# Mutations in a minibinder against a Rubritalea DUF5069 protein

The target is a DUF5069 domain-containing protein from Rubritalea, possibly a single domain of it.

Target sequence: MAENITFPRSSKDEIDELPYFLRMCHKIRLRAVGELHQDYHKNLGKVLDLYTCQLLKIEYASLVEAIVTQGLDDQGALDWAYENGVKPESPQKDWWCSFARNLGFRDHLSERLADRKKTAGLAHRNDICSFFDFMDAEEGR

Starting binder sequence: SEEREERLYRRLVEFARRLIDEFLYGEGMSFDEVYDRVDRILKELGLTPFLFRRVMKAVKRILRELSGGDWGDDDDDFDPD

Computed backbone of the complex, before any changes:
């Protein structure tokens, strides 16, 4: 029986209509118990993790500490973020969510997405239009 | 498991290194030709996209190193996640 890598949950999974937050928290929990694949370690707290923390006006390290020391589940982590930062509201929430969902599509990262698809052997997949799509495909979703 | 995947990864990188040496120095291919040939050979092994990209990132690093930095791109390690 082949054992597979434990991947973080999909970036597309939502809580309070926010994508990515659940994946960020899952990576934090996986890292804390030594189950996050080493390829994910370099970018913790960067890029999408950072963009999410910027939306919520929190510090990534503080979220990590809160989740780990208090044993917060997903809703607990979101509640903590809203209490220690801000609860985003429309229209800025809508703009941010659209930005995150479409990262890599006709933007400053489009050529990088194309390169990542090629390197992963997925260049033929025309249904991969964003980094959210790419991450799902690369992780077997 | 991660241990099993890591052993497979190391064996694939070792295999790729031998292919690179043969194509680059034995057959005199250009760096681009070597990359494309190694890519096609490794595709036939039916690897998951995650493992395949991991190996191909290593192939890129090896070729960049052997070229003295003239081949490849500095941002190969950037991912949004």

Every structure here is a model, and each effect on binding comes from a calculation rather than a measurement.

## Step 1: arginine 53 to lysine

Arg53, in the binder's third helix, forms a salt bridge with the target's Glu138 and packs against Thr119, Ala120 and Phe134, close to the like-charged Arg116. With lysine here, predicted affinity falls, and the starting design remains the template.

Lys53 keeps the salt bridge but no longer reaches Phe134. Elsewhere, the binder's Lys57 loses its salt bridge to the target's Asp39. Positive charge alone seems insufficient: arginine's longer side chain and flat guanidinium group probably fill the site better.

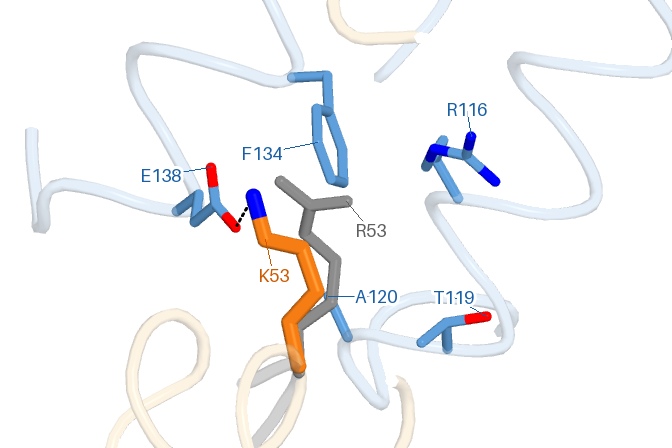
Arginine 53 to lysine near the target's Arg116, Thr119, Ala120, Phe134 and Glu138, with the old side chain gray, the new one orange and target residues blue. The close-ups each come from a single predicted structure, whose polar contacts are dashed; some don't hold up in repeat predictions, and the text doesn't count them.

## Step 2: aspartate 81 to arginine

Asp81 ends the binder's acidic tail, forming salt bridges with the target's Arg23 and Lys27 and touching Tyr20 and Met135. Reversing its charge is predicted to strengthen binding, and this variant becomes the template.

Arg81 still holds Arg23 and Lys27, now by hydrogen bonds from its backbone. It also forms salt bridges with the target's Asp39 and Glu138, hydrogen-bonds to the Asp39 backbone, and packs on Tyr40 and Met135. The likely advantage is that one residue satisfies both the basic and the acidic groups of this site, although the binder's Arg54 gives up its own salt bridge to Asp39.

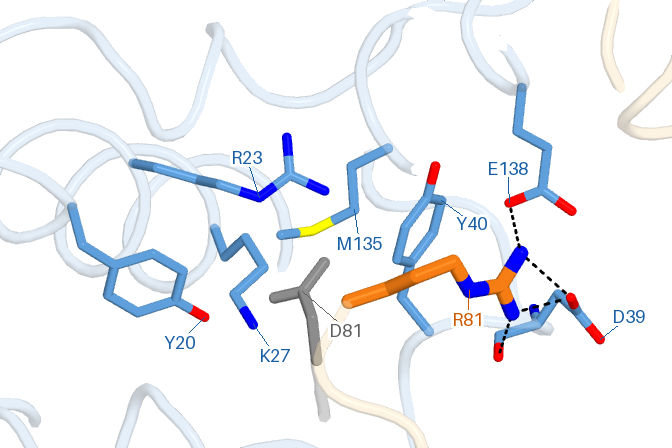
Aspartate 81 to arginine among the target's Tyr20, Arg23, Lys27, Asp39, Tyr40, Met135 and Glu138.

## Step 3: leucine 51 to serine

Leu51 lies in the binder's third helix and has no consistent contact with the target. Predicted binding is improved by serine, which is carried forward.

Ser51 makes no consistent contact at this stage either, so the interface offers no clear explanation. A small polar residue may simply suit the surroundings of the target's nearby Glu3.

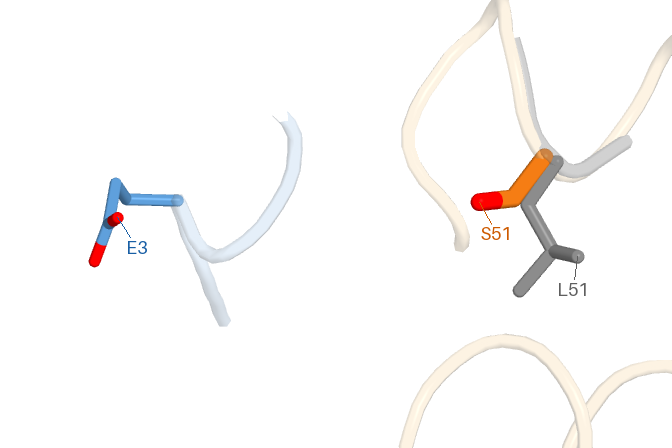
Leucine 51 to serine, shown with the target's Glu3.

## Step 4: glycine 46 to valine and lysine 60 to glutamine

The binder's Gly46, in the loop before the third helix, only grazes the target's Met1. Lys60, within that helix, forms a salt bridge with the target's Asp115 and both hydrogen-bonds to and packs on Thr119. Predicted affinity decreases sharply with the pair, and neither mutation is kept.

Val46 remains marginal to the interface, while Gln60 loses the salt bridge and hardly reaches Thr119. That loss is a plausible cause, but valine could also strain a loop that had a flexible glycine, and this step cannot separate the two.

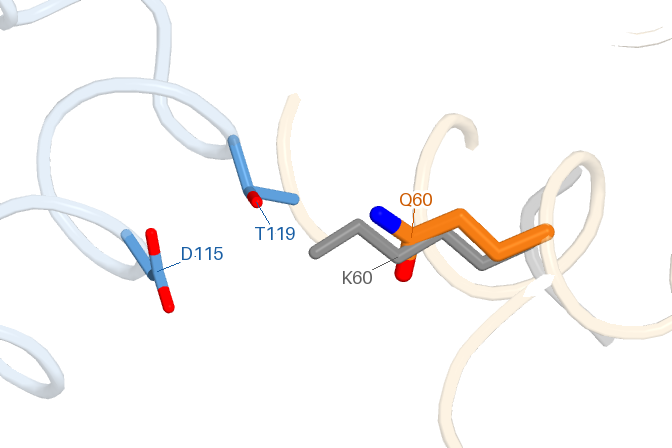
Lysine 60 to glutamine beside the target's Asp115 and Thr119.

## Step 5: phenylalanine 78 to aspartate

Phe78, in the binder's tail, packs against the target's Val47, Leu109, Arg112 and Phe131, and its backbone hydrogen-bonds to Arg116. Predicted binding is essentially unchanged with aspartate, and the template keeps phenylalanine.

Asp78 trades that packing for salt bridges with the target's Lys42 and Lys46, while the binder's Asp77 gains one with Arg112. The tail appears able to rearrange over this mixed basic and hydrophobic surface, so that ion pairs make up for the missing ring.

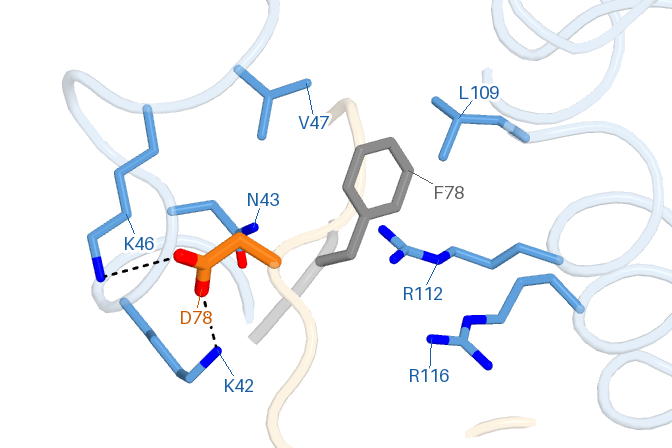
Phenylalanine 78 to aspartate with the target's Lys42, Asn43, Lys46, Val47, Leu109, Arg112 and Arg116.

## Step 6: lysine 60 to serine

The binder's Lys60, which engages the target's Asp115 and Thr119, now changes on its own. Serine is predicted to weaken binding greatly and is not adopted.

The variant cannot be placed on the target with confidence, so no new contacts can be described. Serine is short and uncharged, and presumably can neither reach nor pair with Asp115.

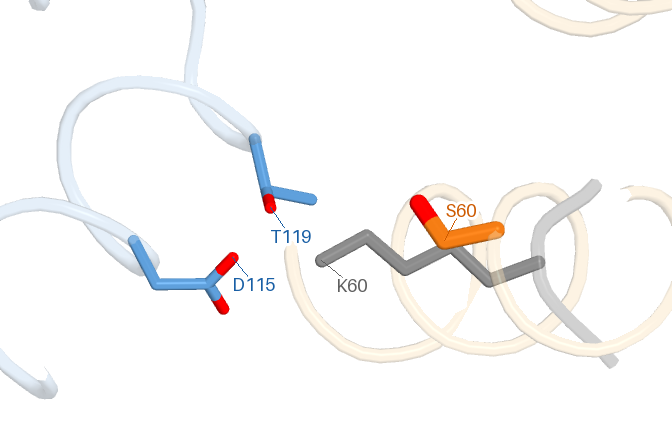
Lysine 60 to serine, overlaid on the template's pose, with the target's Asp115 and Thr119.

## Step 7: arginine 54 to glutamate

Arg54, in the binder's third helix, rests against the target's His37. Predicted affinity falls steeply with glutamate, so the template stays as it is.

No reliable binding arrangement emerges. Arginine probably supplies both packing surface for His37 and a favorable charge near the target's Asp39, and glutamate would reduce the first and reverse the second.

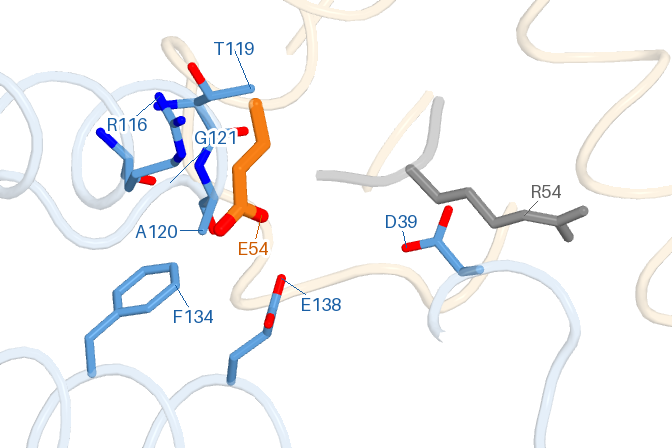
Arginine 54 to glutamate, overlaid on the template's pose, with target residues including Asp39, Arg116, Phe134 and Glu138.

## Step 8: aspartate 74 to phenylalanine and proline 80 to valine

Both positions are in the binder's tail, where Asp74 has no lasting target contact and Pro80 packs on the target's Val47 and Phe131. Predicted affinity rises, and both mutations enter the template.

Phe74 lies against the target's Glu111, Arg112 and Asp115, whose side chains offer an aromatic ring some surface to rest on. Val80 keeps proline's partners and adds Leu48, and the binder's Asp79 gains a salt bridge with the target's Arg116. Extra packing at two points probably steadies the tail, though neither mutation can be credited alone.

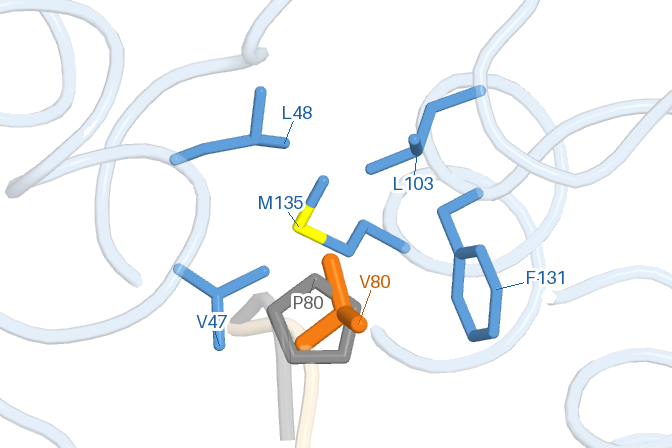
Proline 80 to valine among the target's Val47, Leu48, Leu103, Phe131 and Met135.

## Step 9: phenylalanine 52 to arginine

Phe52, in the binder's third helix, covers the target's Thr119, Ala120 and Gly121. Arginine reduces predicted binding and is set aside.

Arg52 touches only Ala120 and Gly121, and the binder's Lys60 also stops packing on Thr119. These small target residues present a shallow surface with no charged partner for arginine, which likely suits a flat, nonpolar ring better.

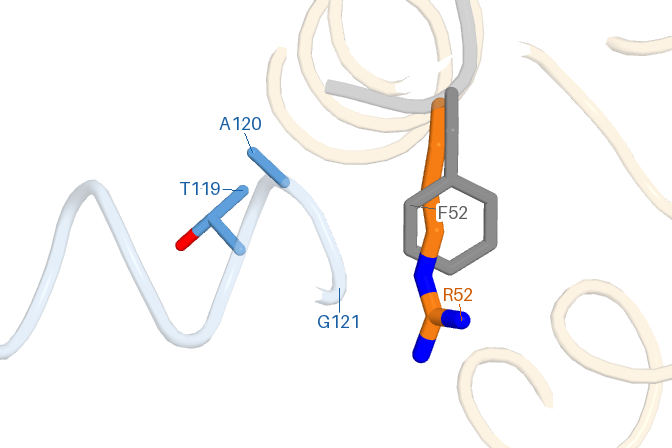
Phenylalanine 52 to arginine over the target's Thr119, Ala120 and Gly121.

## Step 10: glutamate 2 to arginine

Glu2, at the start of the binder's first helix, brushes the target's Asn4, Leu36 and His37. The charge reversal leaves predicted affinity about the same, and the template retains glutamate.

Arg2 hydrogen-bonds to the backbone of the target's Gly34, while the binder's Glu5 loses its packing on the target's Glu3. The two changes may offset each other, or both may count for little at the edge of the interface.

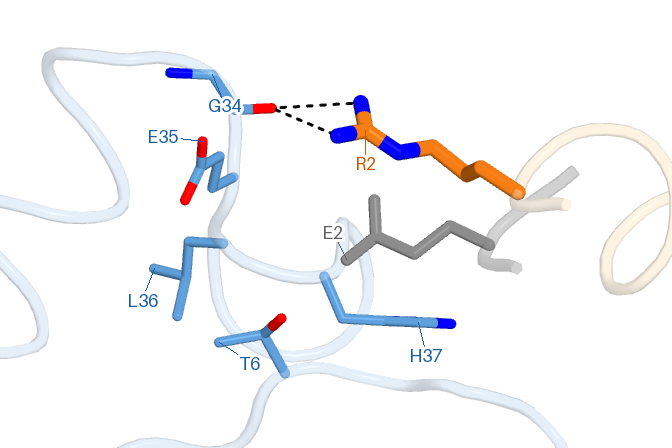
Glutamate 2 to arginine near the target's Thr6, Gly34, Glu35, Leu36 and His37.

## Step 11: lysine 60 to glutamate

In the current template, the binder's Lys60 still engages the target's Asp115 and Thr119, and also lies near the positive Arg116. With glutamate, predicted binding is greatly reduced, and lysine stays.

Glu60 makes only a glancing contact with Thr119 and forms no salt bridge with Arg116. Taken with the serine and glutamine variants, this suggests that the position needs a long, positive side chain to reach Asp115, even with Arg116 close by.

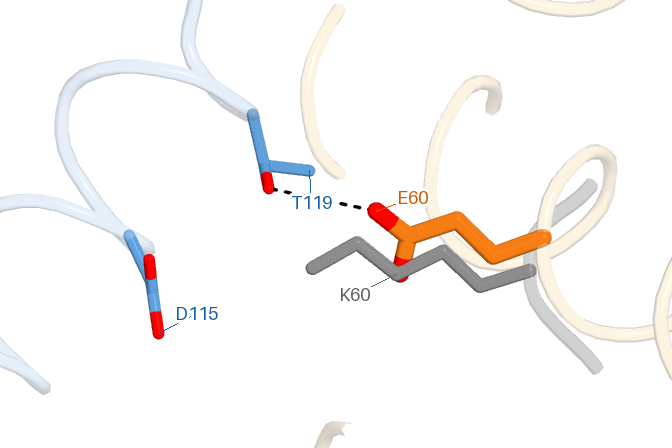
Lysine 60 to glutamate next to the target's Asp115 and Thr119.

## Step 12: phenylalanine 52 to glutamine

This mutation puts a neutral, polar side chain where the binder's Phe52 spans the target's Thr119, Ala120 and Gly121. Predicted affinity decreases, and the template is unaltered.

Gln52 touches Ala120 alone. The binder's Lys60 again loses its packing on Thr119, and Phe74 loses contact with the target's Asp115. Since a neutral replacement also does poorly, lost coverage is a likelier explanation than charge alone.

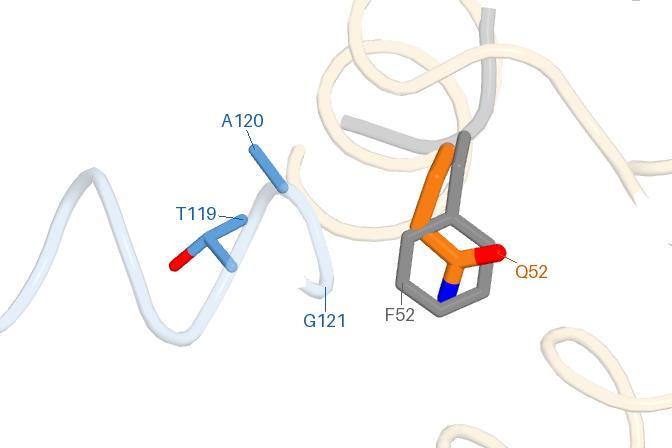
Phenylalanine 52 to glutamine, shown with the target's Thr119, Ala120 and Gly121.

## Step 13: leucine 47 to alanine

Leu47, in the loop leading into the binder's third helix, has only a faint contact with the target's Glu3. Predicted affinity falls markedly with alanine, which is not carried forward.

Ala47 has no regular target contact, and the binder's Glu5 no longer packs on the target's Glu3. These small changes do not account for so large an effect. Leucine may instead support the binder's own fold, positioning the helix that follows.

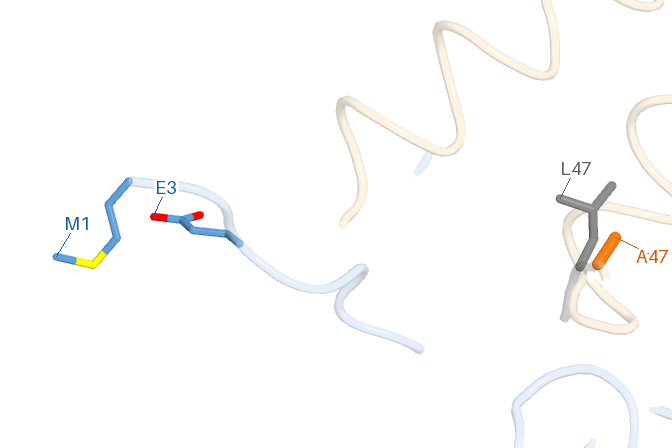
Leucine 47 to alanine near the target's Met1 and Glu3.

## Step 14: phenylalanine 52 to isoleucine

Here a branched hydrophobic side chain replaces the binder's Phe52 ring on the target's Thr119, Ala120 and Gly121. The mutation is predicted to weaken binding substantially, and the template keeps Phe52.

Ile52 reaches only Ala120, and the binder's Lys60 once more stops packing on Thr119. Shape therefore seems to matter as well as hydrophobicity. Isoleucine branches close to the backbone and may sit awkwardly here, though the contacts do not show why it fares worse than glutamine.

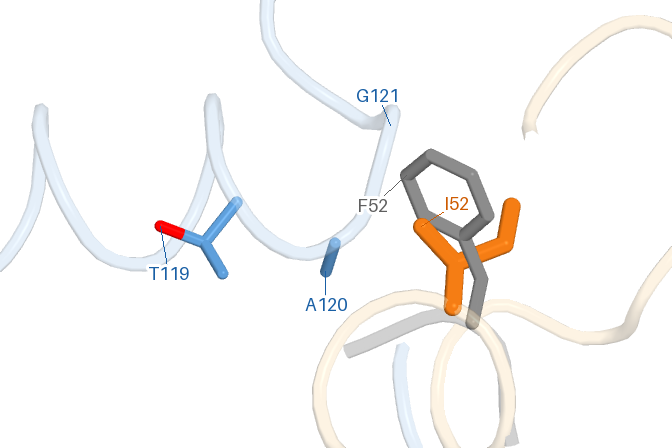
Phenylalanine 52 to isoleucine against the target's Thr119, Ala120 and Gly121.

## Step 15: phenylalanine 52 to tyrosine

Tyrosine adds a hydroxyl to the binder ring that lies on the target's Thr119, Ala120 and Gly121. Predicted binding is reduced, so phenylalanine remains in place.

Tyr52 retains all of these contacts, leaving the decline without an obvious structural cause. The hydroxyl may be partly shielded from water without finding a hydrogen-bond partner.

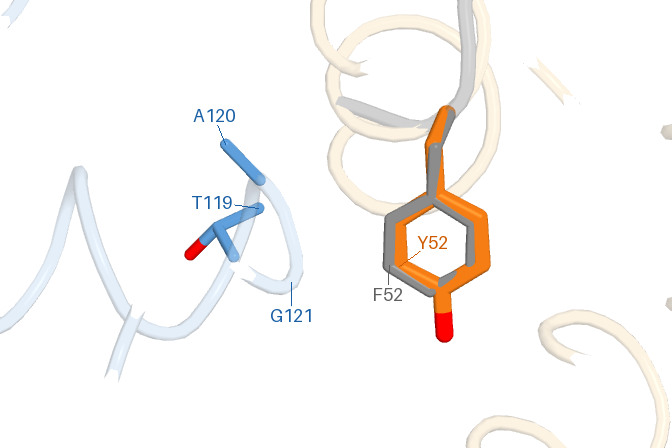
Phenylalanine 52 to tyrosine beside the target's Thr119, Ala120 and Gly121.

## Step 16: phenylalanine 50 to threonine

Phe50, near the start of the binder's third helix, sits among the target's Ile5, Phe7, His37, Tyr40 and Glu138, and shares a backbone hydrogen bond with Glu138. Threonine brings a large decrease in predicted affinity and is dropped.

The model no longer settles on a trustworthy complex. Phe50 probably anchors the helix in this largely aromatic pocket, which a small polar side chain would leave mostly empty.

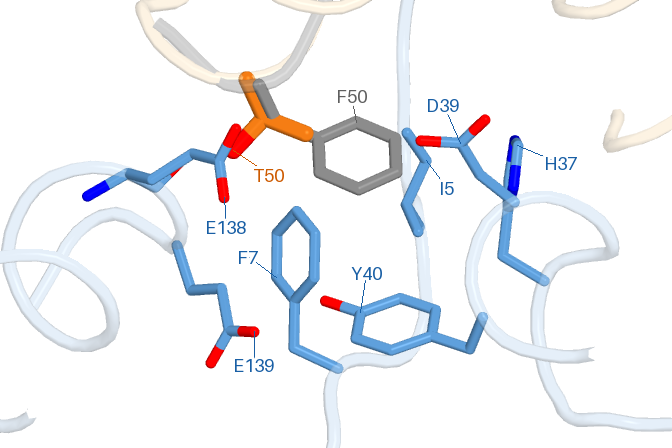
Phenylalanine 50 to threonine, overlaid on the template's pose, with the target's Ile5, Phe7, His37, Asp39, Tyr40, Glu138 and Glu139.

## Step 17: glutamate 2 to asparagine and lysine 43 to aspartate

The binder's Glu2 lightly touches the target's Asn4, Leu36 and His37, while Lys43, in the second helix, just reaches the target's Gly121. Together the mutations lower predicted affinity sharply, and neither joins the template.

The placement of this variant is uncertain, and the original contacts are too slight to explain the result. Position 2 tolerates arginine, which casts some suspicion on Asp43, a charge reversal with poor helix propensity. Neither mutation is tested alone, however.

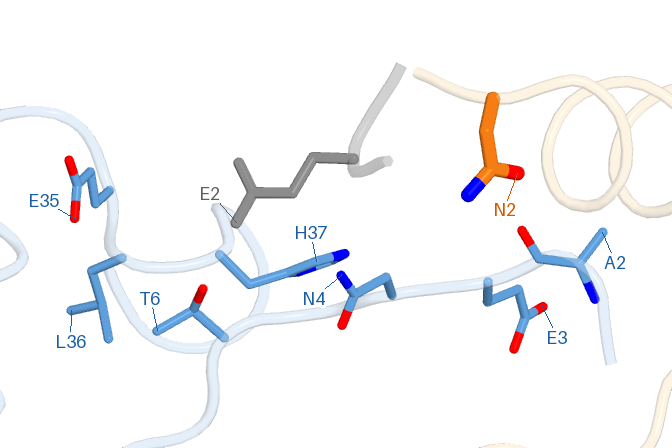
Glutamate 2 to asparagine, overlaid on the template's pose, with target residues including Glu3, Asn4, Leu36 and His37.

## Step 18: arginine 54 to glutamine

The binder's Arg54 packs against the target's His37 and Asp39 in the current template. Predicted binding is much reduced with glutamine, and arginine is retained.

As with glutamate, no dependable complex results. Glutamine is neutral, so repulsion from Asp39 cannot be the whole explanation at this position. Arginine's length, its positive charge or both appear to be needed.

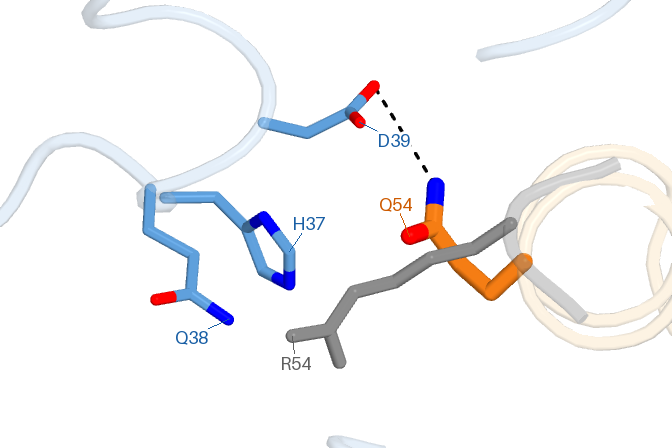
Arginine 54 to glutamine near the target's His37, Gln38 and Asp39.

## Step 19: arginine 81 to tryptophan

The binder's Arg81 forms salt bridges with the target's Asp39 and Glu138, packs on Tyr40, and hydrogen-bonds through its backbone to Arg23 and Lys27. Predicted affinity falls with tryptophan, and the template keeps arginine.

Trp81 packs more widely, against Tyr40, Phe131, Phe134 and Met135. It loses both salt bridges, however, along with the hydrogen bonds to Arg23 and the Asp39 backbone. The added hydrophobic contact apparently does not repay the loss of that polar network.

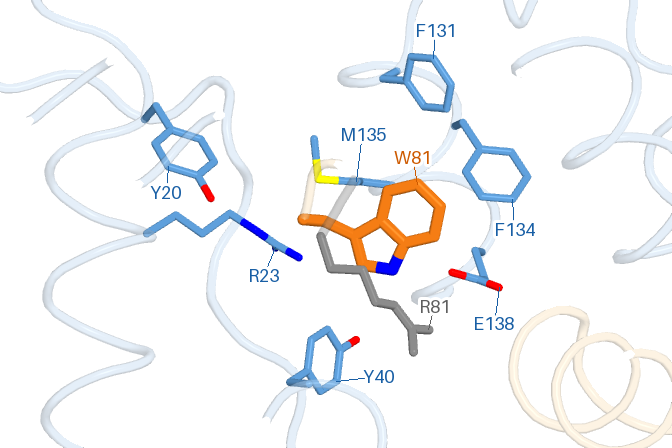
Arginine 81 to tryptophan among the target's Tyr20, Arg23, Tyr40, Phe131, Phe134, Met135 and Glu138.

## The final design

The best design is the template from step 8. It carries leucine 51 to serine, aspartate 74 to phenylalanine, proline 80 to valine and aspartate 81 to arginine, and its predicted affinity is far higher than that of the starting design.

Final binder sequence: SEEREERLYRRLVEFARRLIDEFLYGEGMSFDEVYDRVDRILKELGLTPFSFRRVMKAVKRILRELSGGDWGDFDDDFDVR

The interface is modelled with confidence. In this complex, the binder's Ser51 and Thr48 both hydrogen-bond to the target's Glu3, which may help explain the earlier gain from serine.

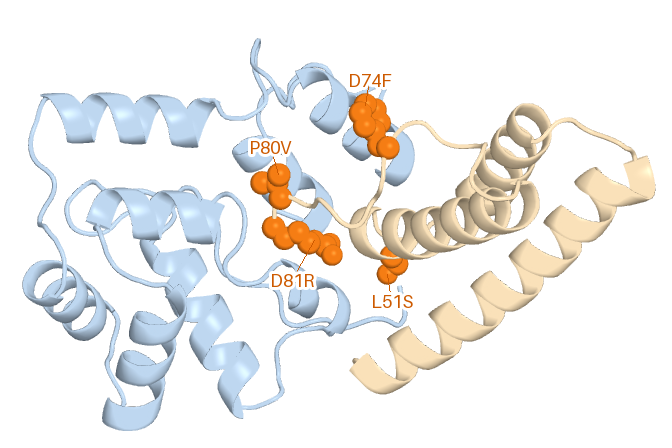
The whole final complex, with the target pale blue, the binder pale orange and the side chains that differ from the start as orange spheres.

## What this target wants from a binder

The predictions favor an interface built on the binder's third helix. Phenylalanine at position 50 fills the pocket formed by the target's Ile5, Phe7, His37 and Tyr40. Phenylalanine at 52 covers the target's Thr119 to Gly121, where even tyrosine is less suitable. Long, positive side chains do best along the same helix: Arg53 against the target's Glu138 and Phe134, Arg54 against His37 and Asp39, and Lys60 against Asp115 and Thr119. Serine is preferred to leucine at position 51.

In the binder's tail, the predictions favor a terminal arginine that reaches the target's Asp39 and Glu138 while its backbone holds Arg23 and Lys27. Phe74 and Val80 are favored as a pair for their added packing. There is more freedom at position 78, which accepts phenylalanine or aspartate, and at position 2, which accepts glutamate or arginine.

The predictions argue against shortening, neutralizing or reversing the basic residues tested on the third helix, replacing either of its phenylalanines, or trading the salt bridges of Arg81 for bulk. Sparse contact with the target does not make a position safe to change: trimming the binder's Leu47 is predicted to be very costly, and Gly46 and Lys43 deserve caution because each is changed only in a pair that fares poorly.